User: What surface does this minibinder cover on the conjugal transfer protein TraF from Alphaproteobacteria?

Target, possibly a single domain: MYPISLMLCLLATPVQASEQLGLIFVYRSDCAASRAFSSSLKAVADQYRMDVLPVSLDDRRFAEWPGTIQDHGQAQTLGIERVPFLALFDQTTGALAPITSRYLPPAHLERRIAAAIEAHHEQ

Starting binder: QDIFEEIMREAYRKARAKAPGSGGGSSSWRELFLQAFADYDEETRERLREFWREFRAREDRDEDALTEEEAAAAAARAARRRRRRQ

Reply: It covers a largely hydrophobic patch of target strands, including Ile24, Leu53, Phe89, Leu96 and Pro98, plus helical Leu78. Beside this lie target loops bearing Glu81, Arg82 and Arg102. All structures and binding changes here come from computation, not measurement.

User: The first candidate is Y12F. Tyr12, in the binder's first helix, rests against target Phe89, Gln91, Thr93 and Gly94 and hydrogen-bonds to the Gln91 backbone. What happens?

Reply: The mutation is predicted to be neutral, so the start remains the running best. Phenylalanine loses the hydrogen bond but keeps the packing and adds target Thr92, suggesting the ring matters more than the hydroxyl.

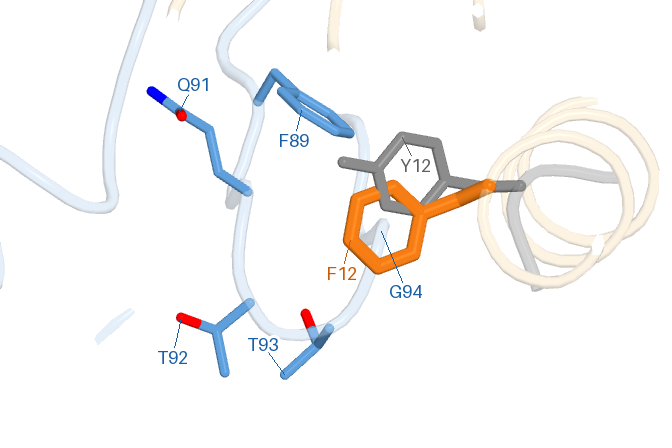
Y12F near target Phe89 and Gln91, with the old side chain gray, the new one orange and target residues blue. These views use one predicted model apiece and draw its polar contacts as dashes; the description keeps to bonds found in a majority of the models.

User: What about R30V, L48Q and E59Y? Binder Arg30 contacts target Leu53 and Gly67, and binder Leu48 meets target Leu78. The binder's Glu59 forms a salt bridge with target Arg82 and hydrogen bonds with Thr100 and Ser101.

Reply: The predicted effect is negative, and no reliable pose emerges. Losing a charge pair and making a hydrophobic contact polar could both hurt, but the mutations cannot be separated.

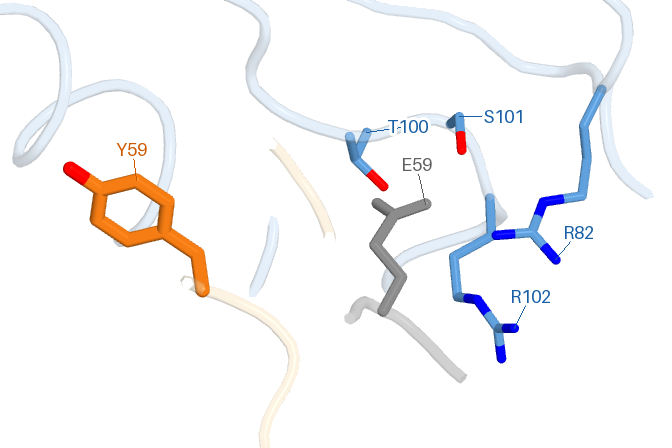
E59Y laid onto the earlier pose, near target Arg82, Thr100, Ser101 and Arg102.

User: Suppose Y12F comes with F37L, whose phenylalanine in the second helix touches target Leu78?

Reply: By the score, the pair is level with the running best, which stays. Binder Leu37 reaches target Gln74 and Leu78, while binder Phe12 loses target Gln91. Leucine apparently suffices at 37.

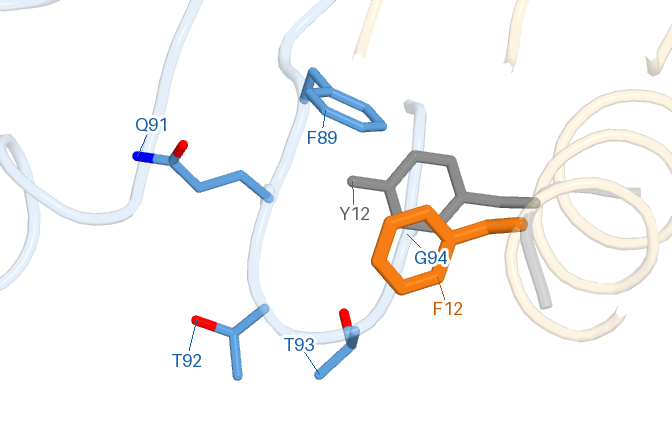
Y12F among target Phe89, Gln91, Thr92, Thr93 and Gly94.

User: Next are M8I, Y12L and E59R. Binder Met8 lies on target Leu78 and Leu96, Tyr12 by target Phe89, and Glu59 against target Arg82.

Reply: Together they are predicted to impair binding, and the placement is uncertain. An arginine facing target Arg82 could be repelled, though losing the ring at 12 may also count.

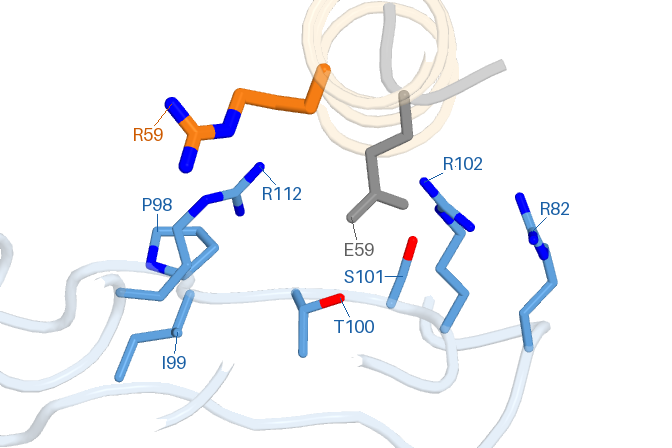
E59R near target Arg82, Arg102 and Arg112.

User: And E5I, R16K, E59V and D60T? Binder Glu5 grazes target Ala95 and Leu96, and binder Arg16 grazes target Thr92. The binder's Glu59 and Asp60 both pair with target Arg82, Asp60 also with Arg102.

Reply: This candidate is inferior by the score and lacks a dependable pose. Removing both acids plausibly leaves those target arginines short of partners.

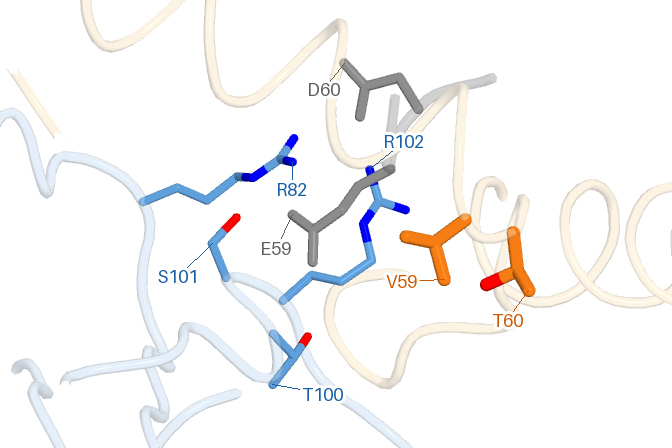
E59V and D60T laid onto the earlier pose, near target Arg82 and Arg102.

User: How does F4P fare? Binder Phe4 sits on target Leu96 and Pro98.

Reply: The predicted effect is neutral, so it is not kept. Proline makes no consistent contact, but binder Trp52 now touches target Leu96, perhaps compensating. This near the chain's start, proline may disturb the helix little.

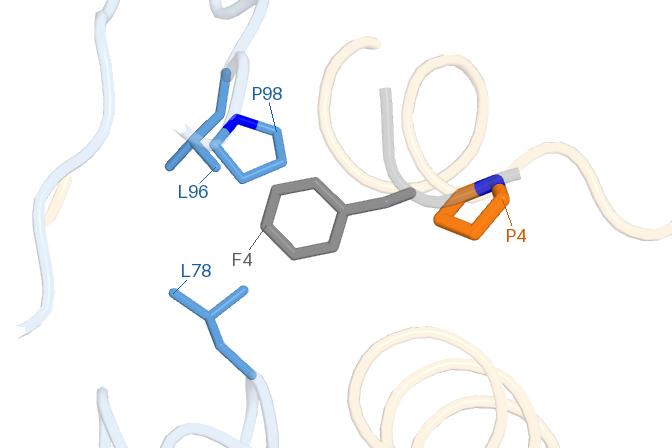
F4P near target Leu78, Leu96 and Pro98.

User: What of W52M? Trp52, in the binder's third helix, contacts target Gly79, Ile80, Phe85 and Pro98 and hydrogen-bonds to the Leu78 backbone.

Reply: It is predicted to improve binding and becomes the running best. Methionine keeps only target Gly79 and Phe85, while binder Arg56 adds packing against target Glu81. A flexible side chain may fit more easily, but the contacts alone do not explain the gain.

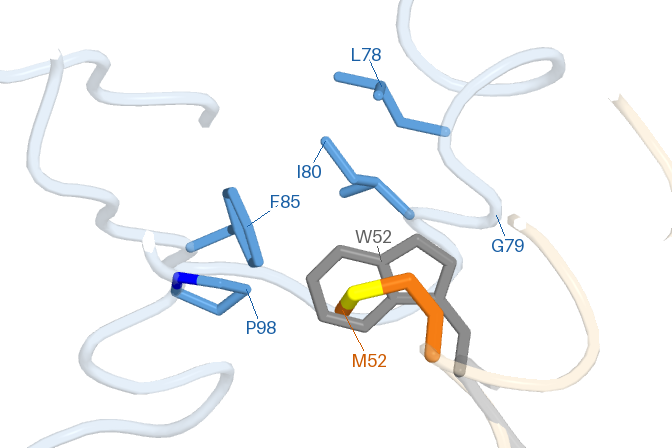
W52M beside target Leu78, Gly79, Ile80, Phe85 and Pro98.

User: Now take L48E, F55V, E59S and E63S. Binder Leu48 touches target Leu78, and binder Phe55 covers target Pro98, Thr100 and Ser101. Binder Glu59 and Glu63 pair with target Arg82 and Arg102, respectively.

Reply: The set is predicted to be strongly deleterious, with no trustworthy pose. It removes salt-bridging acids, shrinks an aromatic and puts charge beside a leucine, so the harm may be cumulative.

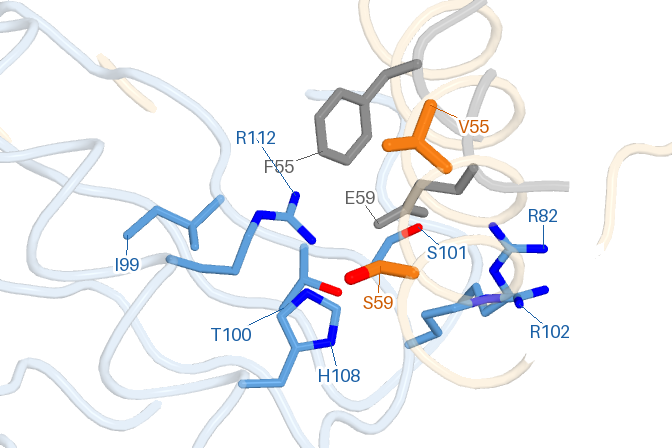
E59S and F55V laid onto the earlier pose, near target Arg82, Thr100, Ser101 and Arg102.

User: What do E5I and L34R do? Binder Glu5 brushes target Leu96 and Gln123, and binder Leu34 lies against target Ile69 and Gln74.

Reply: Predicted binding is essentially unchanged, and neither is kept. Binder Ile5 just reaches target Gln123, and binder Arg34 only skims the leucine's former partners. Both positions seem tolerant.

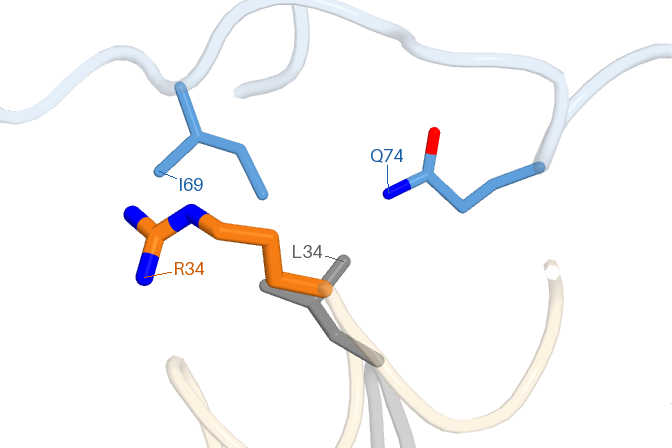
L34R beside target Ile69 and Gln74.

User: Consider F37L, L66F and A74L. Binder Phe37 touches target Leu78, while Leu66 in a binder loop and Ala74 in its fourth helix have no lasting contacts.

Reply: The predicted effect is positive, and all three join the running best. Binder Leu37 meets target Gln74, Thr77 and Leu78, binder Phe66 settles on target Pro105, and binder Leu74 grazes target Tyr103. Binder Asp62 also pairs with target Arg112. Wider coverage may explain the gain, since F37L brought none alongside Y12F.

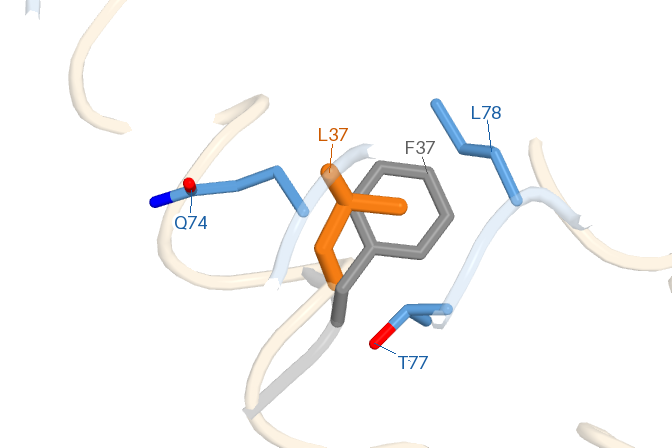
F37L beside target Gln74, Thr77 and Leu78.

User: How about Y12H, S26H and E59D? Binder Tyr12 contacts target Phe89 and Gln91, binder Ser26 hydrogen-bonds to target Asp51, and binder Glu59 bridges to target Arg82.

Reply: These are predicted to impair binding. Binder His12 loses target Phe89 and Gln91, and binder His26 touches target Asp51 without the hydrogen bond. Binder Asp59 keeps target Ser101 but trades Arg82 for Arg112. Charge alone may not suffice at 59, though the other losses confound this.

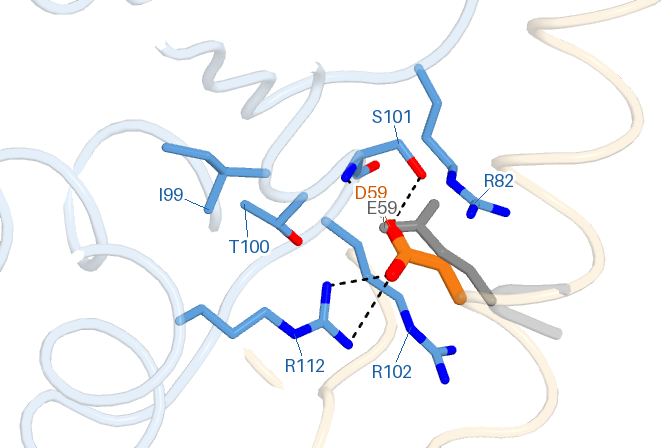
E59D near target Arg82, Ser101, Arg102 and Arg112.

User: And E5W with R30Y? Binder Glu5 now rests on target Ala95, while binder Arg30 touches target Leu53 and hydrogen-bonds to the Val52 backbone.

Reply: The pair is inferior by the score. Binder Trp5 covers target Leu96, Ala97 and Pro98, and binder Tyr30 meets target Leu53, Val55 and Ile69 without the hydrogen bond. Binder Trp29, however, loses target Ile24, Gln91 and its bond to Asp51. The bulky rings may displace it.

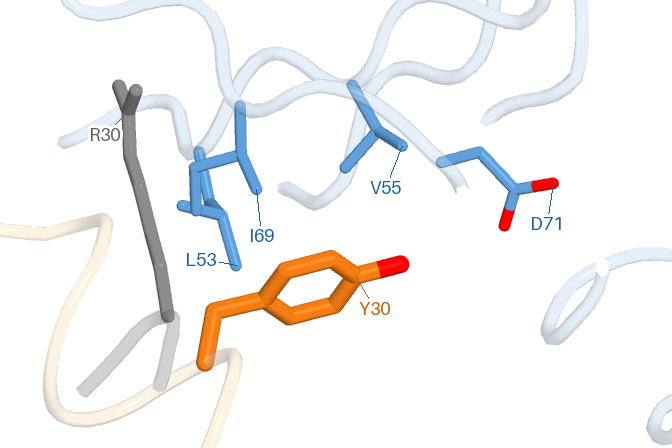
R30Y near target Leu53, Val55 and Ile69, with the old binder laid onto the new pose.

User: What does F66L do, given that binder Phe66 sits on target Pro105?

Reply: The reversal is predicted to be neutral, and phenylalanine stays. Leucine only brushes target Arg102 and Pro105, so the ring probably does not account for the earlier gain by itself.

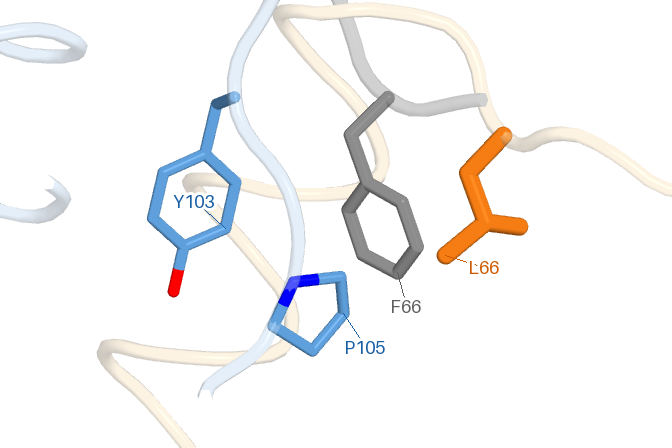
F66L near target Tyr103 and Pro105.

User: Next come R30K and Q35A. Binder Arg30 contacts target Leu53 and the Val52 backbone, and binder Gln35 has no regular partner.

Reply: This candidate is superior by the score and becomes the running best. Binder Lys30 preserves both contacts and adds a salt bridge to target Asp51, while binder Ala35 still has no partner. The charge pair is the likelier cause, although alanine could stabilize the helix.

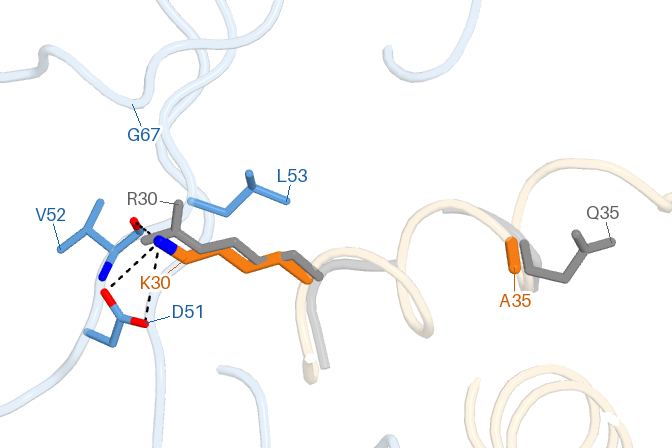
R30K and Q35A, with target Asp51, Val52, Leu53 and Gly67.

User: What about R16I and E59P? Binder Arg16 now hydrogen-bonds to the backbone of target Thr92, and binder Glu59 engages target Arg82, Thr100 and Ser101.

Reply: They are predicted to be deleterious. Neither new residue holds a contact, and binder Arg56 and Asp60 lose bonds to target Arg82. Proline may distort the helix as well as removing the acid.

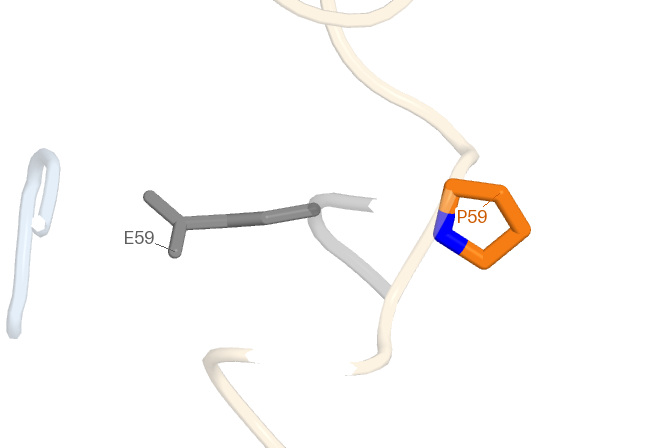
E59P with the old binder laid onto the new pose, and no target residue near enough to draw.

User: And D64N? Asp64, in a binder loop, lightly touches target His108 and Arg112.

Reply: The predicted effect is neutral, leaving the running best unchanged. Asparagine makes no persistent contact, so this peripheral charge seems dispensable.

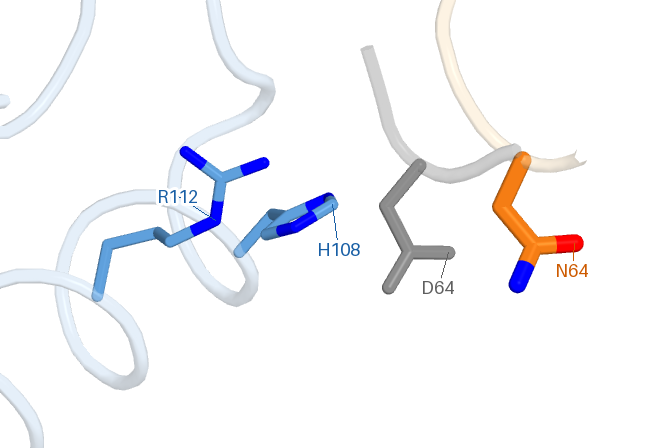
D64N near target His108 and Arg112.

User: Suppose D64N comes with M8V, R9A and R45K? Binder Met8 touches target Leu96, binder Arg9 touches target Ala95, and binder Arg45 grazes target Thr77.

Reply: The combination is predicted to be beneficial and is carried forward. Binder Val8 keeps target Leu96, and binder Ala9 meets target Gly94. Binder Lys45 and Asn64 merely skim target Thr77 and His108, respectively, while binder Arg49 gains a hydrogen bond to the backbone of target Gln76. Smaller residues may seat the first helix more snugly, but no mutation can claim the credit.

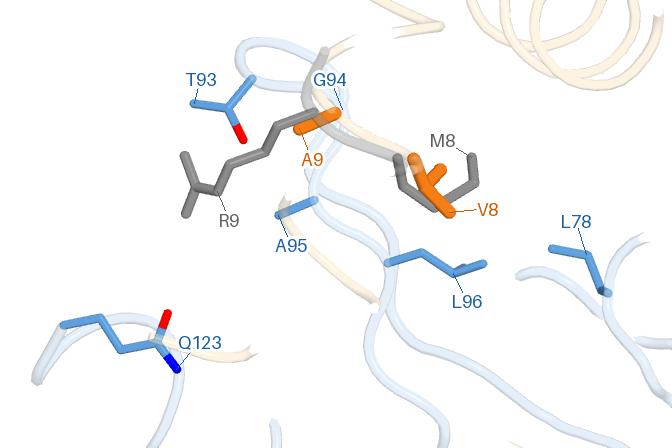
R9A and M8V near target Gly94, Ala95 and Leu96.

User: Which design is best overall?

Reply: That one, which is far superior to the start by the score and has a confidently predicted interface. It carries M8V, R9A, R30K, Q35A, F37L, R45K, W52M, D64N, L66F and A74L.

Final binder: QDIFEEIVAEAYRKARAKAPGSGGGSSSWKELFLAALADYDEETKERLREFMREFRAREDRDENAFTEEEAAALAARAARRRRRRQ

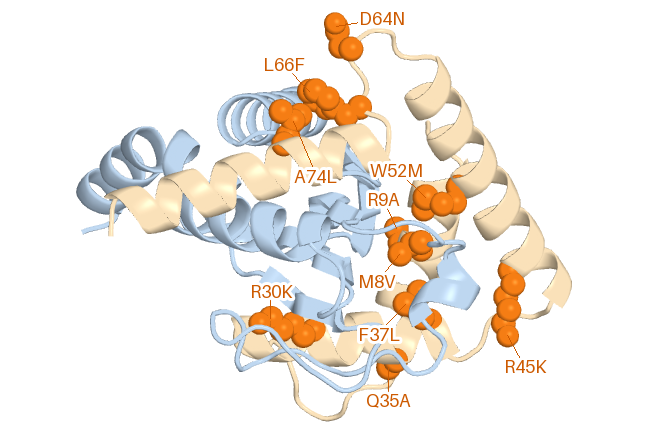
The final complex, with the target pale blue, the binder pale orange and side chains differing from the start as orange spheres.

User: What does this target want from a binder?

Reply: The predictions favor tyrosine or phenylalanine at binder position 12, with binder Trp29 and Phe33 over target Ile24, Leu53 and Phe89, though those two are never varied. They favor methionine over tryptophan at 52 and retain binder Phe55 against target Pro98. Leucine suits 37, and small residues suit 8 and 9.

Around this core, they favor matched charges: binder Lys30 by target Asp51, Arg56 by target Glu81, and Glu59 and Asp60 by target Arg82. Binder positions 4, 34, 64 and 66 look forgiving.

The predictions argue against replacing binder Glu59, since every candidate doing so is inferior, although always alongside other mutations. With the same caveat, they disfavor polar residues at 48 and paired bulky rings at 5 and 30.